# A nanobody against the N-terminal face of RelE

The surface this nanobody covers on RelE, an addiction module toxin from Pseudomonadota, consists of the N-terminal tail, the adjoining strand and nearby helices. All structures and affinity changes described here are computed predictions, with no binding measurements behind them.

Target sequence: MSFNLKFKEEALREWHQLDSGVRQQFKRKLTERLLNPHVPAAKLSGQKDRYKIKLRTVGYRLVYEVRDAELIVLVVAVGKRERNAVYKNAARR

Starting nanobody: QVQLVESGGGSVQAGGSLRLSCAASGVTSSILAMGWFRQAPGKQREFVAAISISSGRTYYADSVKGRFTITRDNAKNTMYLQMDSLKPEDTAVYYCNALVDSRVVVIAAYWGQGTQVTVSS

Computed backbone of the complex, before any changes:
């Protein structure tokens, strides 16, 4: 079984608030991560199996968690990069 | 309903070649990526190769780089895995996988039923 994409409830709300162009960019990146979600260069320290996706041109970040036993990629937070809000929100979720 | 059908599996001697095919049907949304996974007896399913449809980029597990080549026929929604220089450790059931755009779950994953590849010493 491949990894299934799921969203935490607050991350899904944040996802729907994105402009359609930003959602499309994240979807392209998520597609690649669903094929191989353990990306060492994107791994967040201090958090088990959590990784970041950056959209540098538009200043957006997404944090996901990999649950290998369940084959899930779980989106934990998404939003603009401002003052590390995305990472702080992900840490509380 | 999305269906993925694998073909091309079989038995070969070490050093031989096989070509797997995966045909997608019933797809009403965009296919975003297609790939191959394999599972040997007593082991977890592992990634083999994939192709992103939008970028055309290909991805390979280290264990198959230089021996396997993934390609796609856009006109037929069909993906191929050319497997050369086969080794006994390549013995497994090979599964086709597709990631499809979805309004409900953002990206939906679909699997084929699997095709057996057996490589004898």
């Amino acid at each position: 079984m491949s990894f299934n994409l799921k969203f935490k409830e607050e991350a899904l709300r944040e996802w729907h608030q994105l402009d359609s162009g930003v959602r499309q960019q994240f979807k392209r990146k998520l597609t690649e991560r669903l094929l191989n979600p353990h990306v060492p260069a994107a791994k967040l320290s201090g958090q088990k199996d959590r990784y970041k996706i950056k959209l540098r041109t538009v200043g957006y970040r997404l944090v996901y968690e990999v649950r290998d036993a369940e084959l899930i990629v779980l989106v934990v937070a998404v939003g603009k990069r401002e003052r590390n809000a995305v990472y702080k929100n992900a840490a509380r979720r | 309903q999305v269906q993925l059908v694998e073909s091309g599996g079989g038995s070969v001697q070490a050093g031989g070649s096989l070509r797997l095919s995966c045909a997608a049907s019933g797809v009403t949304s965009s296919i975003l990526a297609m790939g191959w996974f394999r599972q040997a007896p007593g082991k977890q399913r592992e990634f083999v190769a994939a192709i992103s449809i939008s970028s055309g980029r290909t991805y390979y597990a280290d264990s198959v780089k230089g021996r396997f080549t993934i390609t796609r026929d856009n006109a037929k929604n069909t993906m191929y895995l050319q497997m050369d220089s086969l080794k006994p450790e390549d013995t497994a059931v090979y599964y086709c996988n597709a990631l499809v755009d979805s309004r409900v779950v953002v990206i939906a994953a679909y699997w084929g039923q699997g095709t057996q590849v057996t490589v004898s010493s």

Numbering is sequential along each chain and follows no antibody scheme. In the starting design, CDR3 lies across the target's strand and helices, CDR1 and CDR2 meet the helix running from Lys27 to Leu35, and the framework covers the tail. Each candidate makes replacements in the template, the best design so far.

## The helix face and its CDR partners

The first candidate has asparagine in place of Tyr59, which hydrogen-bonds to target Glu32, and aspartate in place of Leu99, which rests against target Thr31, Leu34 and Leu35. Predicted affinity decreases. Asn59 finds no stable partner and Asp99 only grazes the helix. A carboxylate probably suits this leucine-rich patch poorly, though either replacement could be responsible.

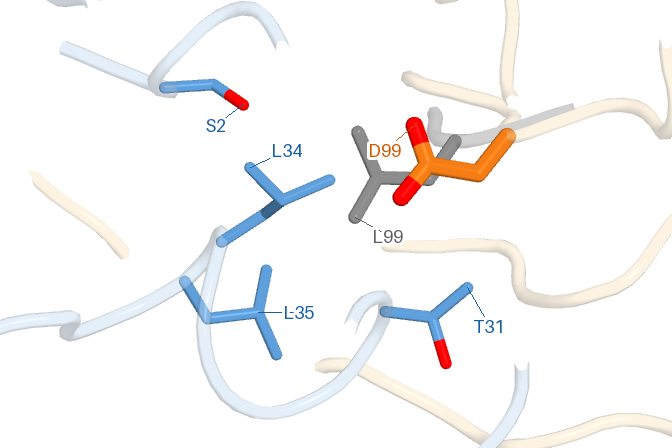
Aspartate (new, orange) in place of Leu99 (old, gray), with target Thr31, Leu34 and Leu35 in blue. Only one of the repeated predictions is pictured each time, with dashes for its possible hydrogen bonds; some don't hold up in repeat predictions, and the text doesn't count them.

Next come glutamate in place of Ala33, which touches target Leu35, and serine in place of Ile107, which nestles among target Leu5, Lys27, Leu30, Thr31 and Leu34. Predicted affinity decreases sharply, and the nanobody can no longer be placed reliably. Both replacements bring polar groups to largely nonpolar surface, a likely cause.

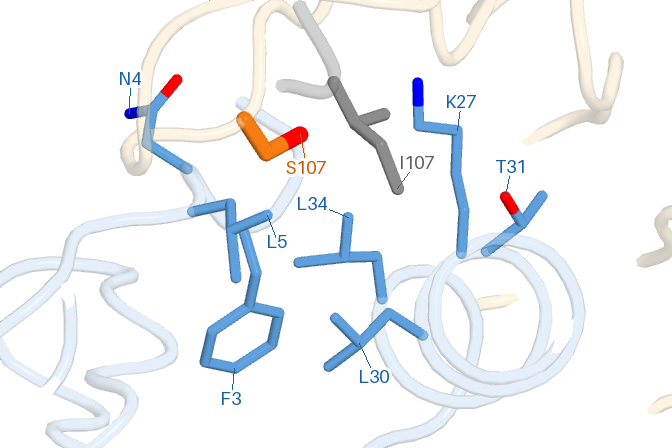
Serine in place of Ile107, overlaid on the template's pose near target Leu5, Leu30 and Leu34.

Histidine goes in place of both Leu32, which lies against target Lys27 and Thr31, and Tyr59, the partner of target Glu32. The result is a decrease in predicted affinity. His59 keeps the hydrogen bond and binder Ser52 adds another, while His32 retains Thr31 but loses Lys27. This points tentatively to poorer packing at binder position 32.

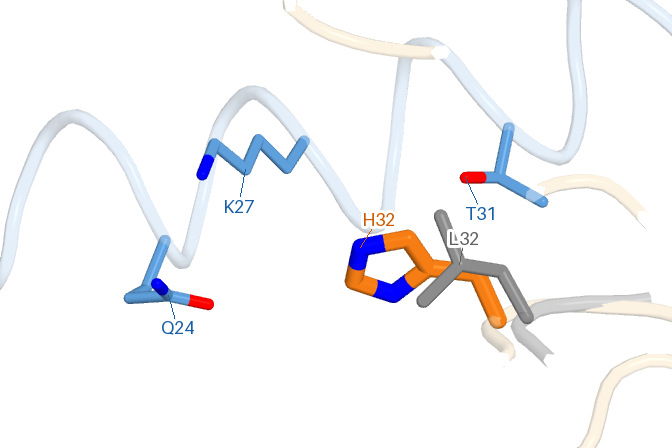
Histidine in place of Leu32, beside target Gln24, Lys27 and Thr31.

Another candidate has asparagine in place of Ser52 and aspartate in place of Ser102; neither serine has a lasting target contact. Predicted affinity increases, and this becomes the template, with both replacements carried forward. Asn52 hydrogen-bonds to target Glu32, while Asp102 stays unengaged and some packing on target Met1 and Thr31 is lost. The longer amide plausibly reaches the glutamate more easily than serine does, though a contribution from Asp102 cannot be excluded.

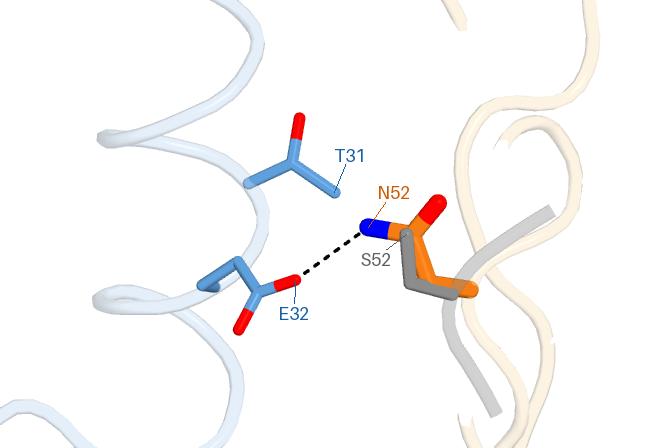
Asparagine in place of Ser52, near target Thr31 and Glu32.

## Target Leu35 and the patch around Trp15

Valine in place of Ala33, a neighbor of target Leu35, is paired with isoleucine in place of Val106, which sits against target Leu5, Phe7 and Trp15. Predicted affinity decreases relative to the new template. Ile106 keeps those partners and Val33 adds target Thr31, but binder Leu99 loses Leu35. The extra bulk may disturb an already close fit.

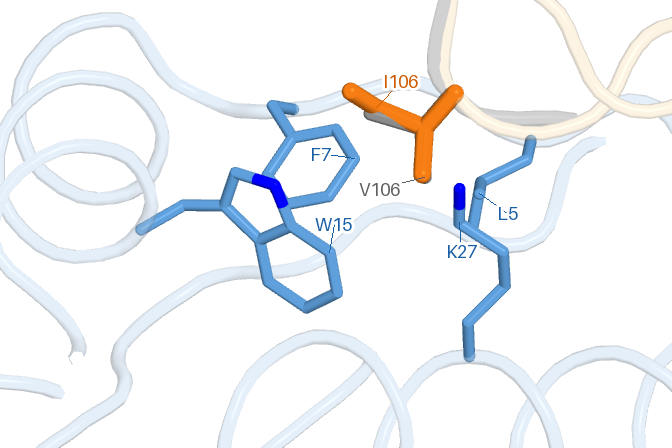
Isoleucine in place of Val106, with target Leu5, Phe7 and Trp15.

Isoleucine in place of Ala33, again at target Leu35, comes with asparagine in place of Asp101, which forms a salt bridge to target Lys27. A large decrease in predicted affinity follows. The salt bridge becomes a hydrogen bond, Ile33 reaches target Thr31, and binder Leu99 again loses Leu35. Crowding and lost charge pairing may both contribute.

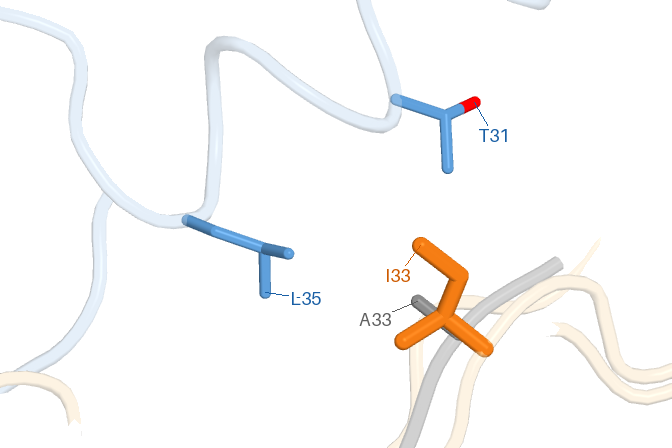
Isoleucine in place of Ala33, beside target Thr31 and Leu35.

The next candidate has isoleucine in place of Ser55 and proline in place of Val105, which only brush target Glu32 and Leu5, respectively. Predicted affinity decreases. The new residues remain peripheral, but binder Ala50 loses target Leu35 and binder Ile107 loses target Lys27. Proline may alter the shape of CDR3; the direct contacts offer no explanation.

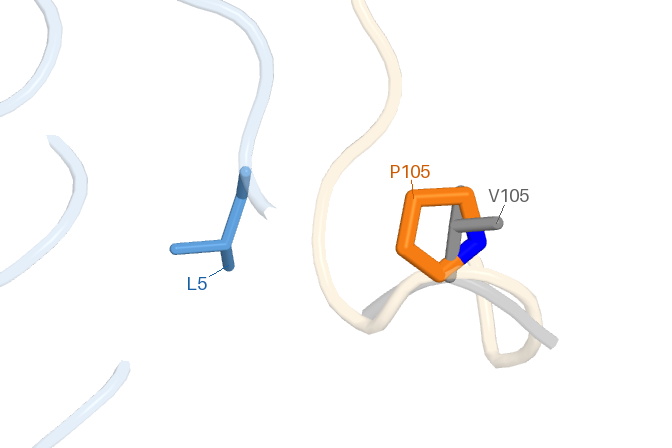
Proline in place of Val105, near target Leu5.

Phenylalanine in place of Tyr59 removes the hydroxyl facing target Glu32, while threonine in place of Val106 introduces one at target Leu5, Phe7 and Trp15. Predicted affinity decreases steeply. Phe59 touches the glutamate without hydrogen bonding, and Thr106 meets target Leu5 and Lys27 but loses both aromatic rings. Although shaped like valine, threonine is probably too polar for this patch.

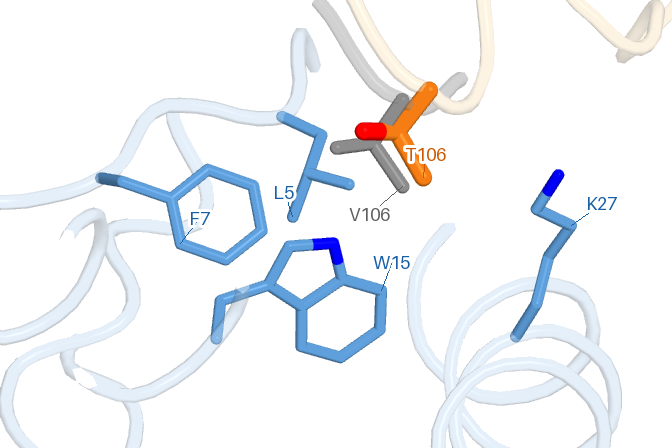
Threonine in place of Val106, with target Leu5, Phe7, Trp15 and Lys27.

Threonine in place of Val106 returns at the same patch, now with lysine in place of Arg57, which skims target Glu32. Here too, predicted affinity decreases. Lys57 has no steady partner, and Thr106 keeps target Leu5 and Trp15 but loses Phe7. The milder loss may reflect keeping binder Tyr59 or the contact with Trp15.

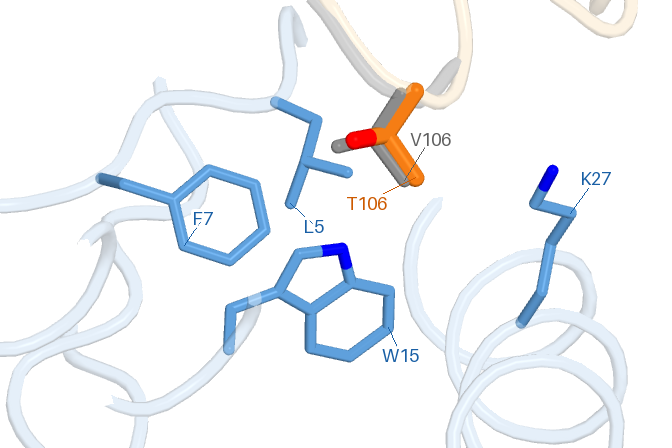
Target Leu5, Phe7 and Trp15 around threonine in place of Val106.

## The charged pair, target Lys27 and Glu32

Glutamate goes in place of Asp101, the salt-bridge partner of target Lys27, and proline in place of Ala109, which lightly contacts target Ser2, Phe3 and Asn4. Predicted affinity is essentially unchanged, so the template stays. Glu101 preserves the salt bridge, suggesting that either acid can serve. Pro109 remains marginal, and binder Tyr59 loses its hydrogen bond without an evident net cost.

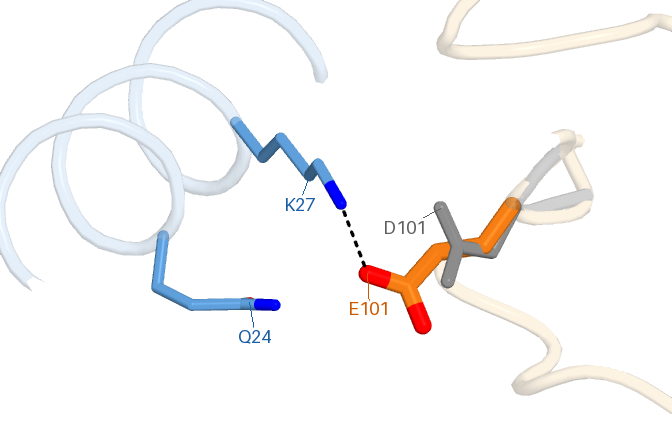
Glutamate in place of Asp101, beside target Gln24 and Lys27.

Proline in place of Arg57 and histidine in place of Tyr59 both face target Glu32, which the arginine grazes and the tyrosine hydrogen-bonds to. Predicted affinity holds about level, and neither replacement is kept. His59 maintains the bond while Pro57 stays at the fringe, so histidine appears to be a workable substitute donor.

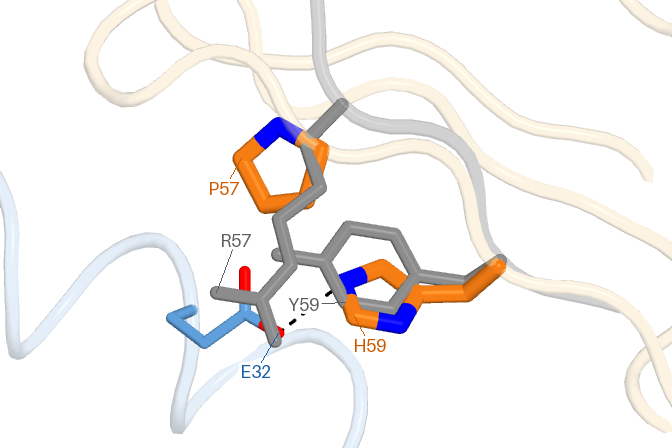
Histidine in place of Tyr59 and proline in place of Arg57, near target Glu32.

## The hydrophobic center and its rim

Leucine goes in place of both Val106, at target Leu5, Phe7 and Trp15, and Ile107, at target Leu5, Lys27, Leu30 and Leu34. Predicted affinity decreases greatly, with no dependable binding orientation. Because both residues remain hydrophobic, shape probably matters: leucine branches farther from the backbone than either original side chain.

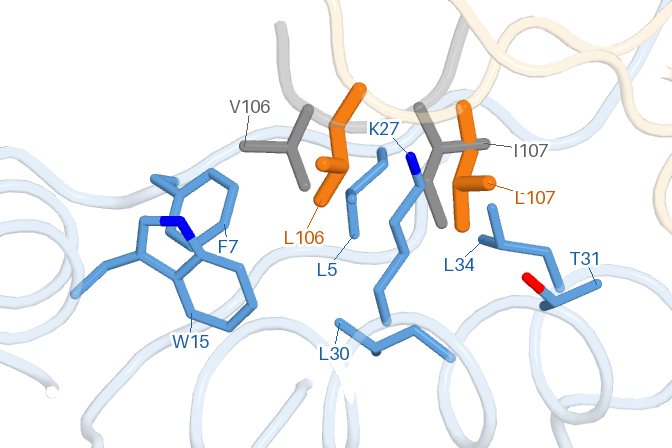
Leucine in place of both Val106 and Ile107, among target Leu5, Phe7, Trp15, Leu30 and Leu34.

Isoleucine in place of Ala50, which contacts target Leu35, accompanies glycine in place of Asp101, which pairs with target Lys27. The decrease in predicted affinity is large, and the geometry of the complex becomes uncertain. Isoleucine may crowd the helix, while glycine removes the charge and could loosen CDR3.

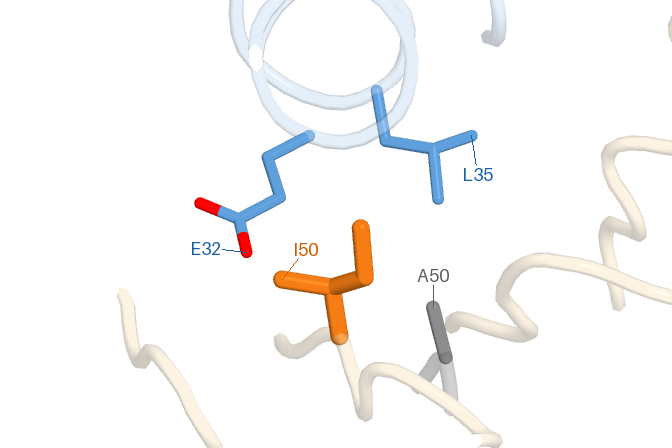
Isoleucine in place of Ala50, near target Glu32 and Leu35.

Another candidate carries lysine in place of Leu32, which leans on target Lys27 and Thr31, and serine in place of Tyr59, the donor to target Glu32. Predicted affinity decreases sharply. Lys32 only brushes Thr31, Ser59 has no lasting contact, and the framework contacts rearrange. Serine is probably too short, and the new positive charge may be unwelcome near Lys27.

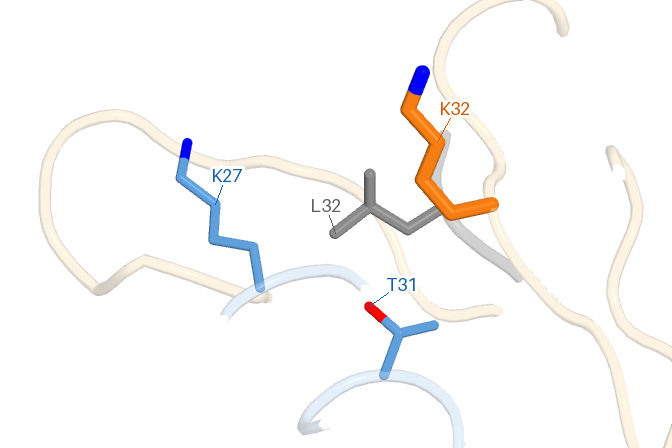
Lysine in place of Leu32, beside target Lys27 and Thr31.

Tyrosine in place of Val105, on the edge of target Leu5, is combined with aspartate in place of Ala109, which skims target Ser2, Phe3 and Asn4. Predicted affinity decreases by a wide margin. Both new residues make only faint contact, yet binder Tyr59 loses its bond to target Glu32 and binder Leu99 loses target Leu35. The nanobody may have shifted, but the local contacts do not show why.

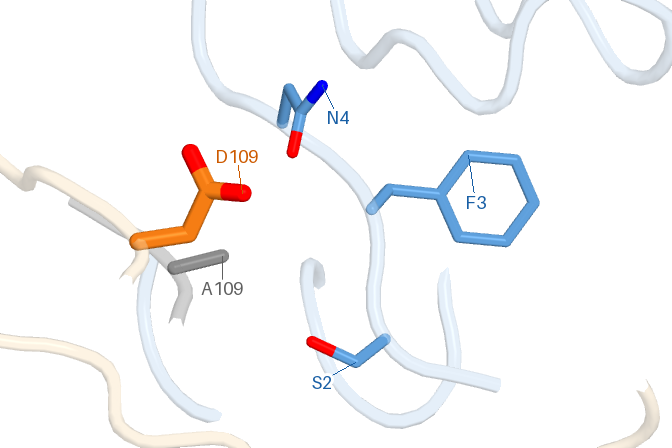
Aspartate in place of Ala109, near target Ser2, Phe3 and Asn4.

Methionine goes in place of Val106, at the target's aromatic patch, and arginine in place of Ile107, among target Leu5, Lys27, Leu30 and Leu34. There is a steep decrease in predicted affinity, and no trustworthy model of the complex emerges. Burying arginine among leucines and beside a lysine is likely costly, and methionine adds bulk next door.

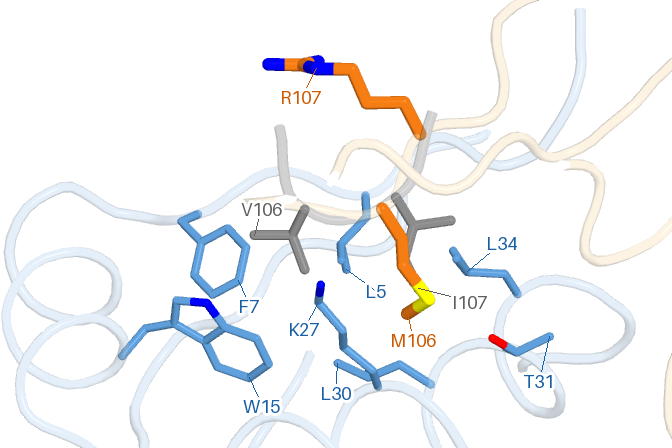
Methionine in place of Val106 and arginine in place of Ile107, with target Leu5, Trp15, Lys27, Leu30 and Leu34.

Asparagine in place of Ala33, which touches target Leu35, is joined by arginine in place of Tyr59, which hydrogen-bonds to target Glu32. Predicted affinity decreases. Arg59 forms a salt bridge with the glutamate, but Asn33 merely grazes the helix, and binder Ala50 loses Leu35 as binder Phe37 gains it. A larger, polar residue at position 33 may outweigh the new charge pair.

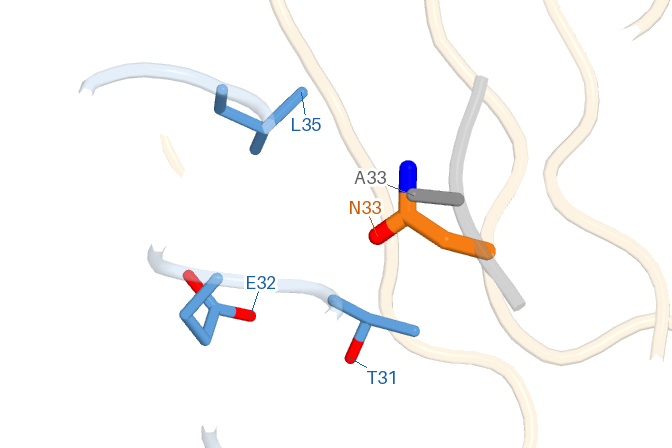
Asparagine in place of Ala33, near target Thr31, Glu32 and Leu35.

## CDR3 beside target Phe7 and Trp15

Isoleucine in place of Leu32, against target Lys27 and Thr31, comes with threonine in place of Val106, against target Leu5, Phe7 and Trp15. Predicted affinity decreases greatly. Ile32 keeps only Thr31, while Thr106 contacts Leu5 and Lys27 and neither ring. Each threonine candidate loses Phe7, consistent with a poor fit for the hydroxyl, although none tests it alone.

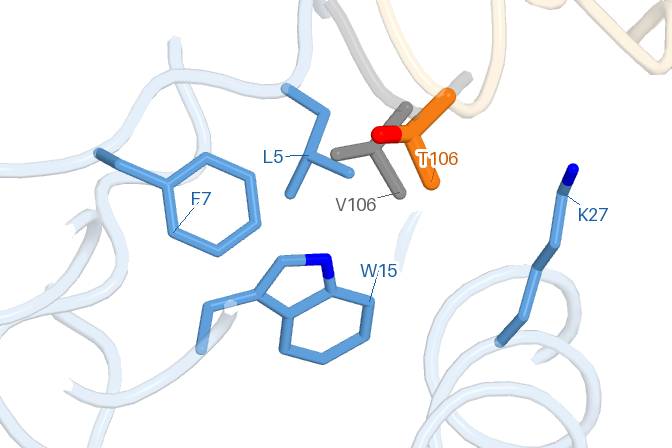
Threonine in place of Val106, near target Leu5, Phe7, Trp15 and Lys27.

Tyrosine in place of Val105, which brushes target Leu5, is now paired with alanine in place of Val106, which contacts target Leu5, Phe7 and Trp15. Predicted affinity increases, and both replacements enter the template. Ala106 gives up Leu5 but keeps both rings, and Tyr105 settles against target Leu12. Binder Val104 gains a backbone hydrogen bond to target His16, and binder Ile107 regains target Thr31. Alanine may let the loop approach this helix more closely. Since the same tyrosine makes little contact in the candidate with Val106 and Asp109, its value probably depends on its neighbors.

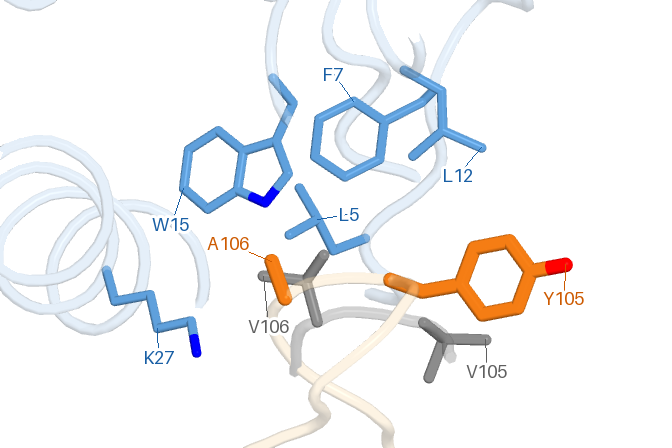
Alanine in place of Val106 and tyrosine in place of Val105, with target Phe7, Leu12 and Trp15.

## The whole interface

This last candidate is the best overall, with a confidently modelled interface and a large increase in predicted affinity over the start. It carries Asn52, Asp102, Tyr105 and Ala106.

Final nanobody: QVQLVESGGGSVQAGGSLRLSCAASGVTSSILAMGWFRQAPGKQREFVAAINISSGRTYYADSVKGRFTITRDNAKNTMYLQMDSLKPEDTAVYYCNALVDDRVYAIAAYWGQGTQVTVSS

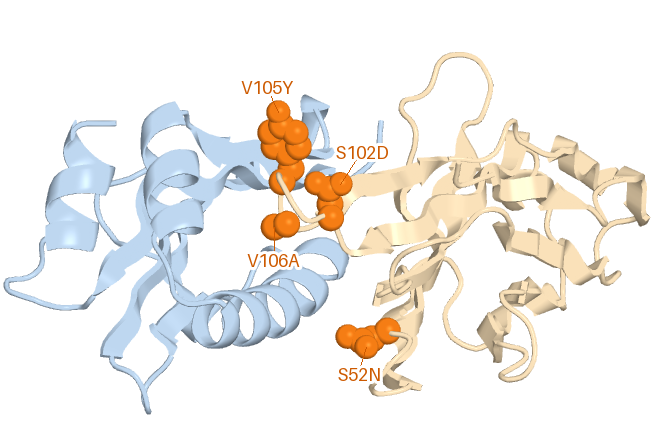
The final complex, with the target pale blue, the binder pale orange and side chains that differ from the start as orange spheres.

The predictions favor a closely fitted, nonpolar CDR3. Binder Ile107 sits among target Leu5, Leu30, Thr31 and Leu34, with binder Leu99 also on Leu34. A small nonpolar residue at position 106 suits target Phe7 and Trp15, and does best as alanine paired with Tyr105 on target Leu12. The models also favor keeping Leu32 and the small alanines at binder positions 33 and 50. Framework Phe37, Arg45 and Trp111 cover the target's tail, though no candidate tests them.

Around this center, the predictions favor an acid at binder position 101 for target Lys27, and donors long enough to reach target Glu32: asparagine at 52 and tyrosine or histidine at 59. Binder Arg57 adds a salt bridge to that glutamate in the final model.

Because every candidate changes two residues, cautions about single positions remain inferences. The predictions argue against polar or charged side chains at binder positions 33, 99, 106 and 107, extra bulk at 33, 50 and 106, and loss of the negative charge at 101.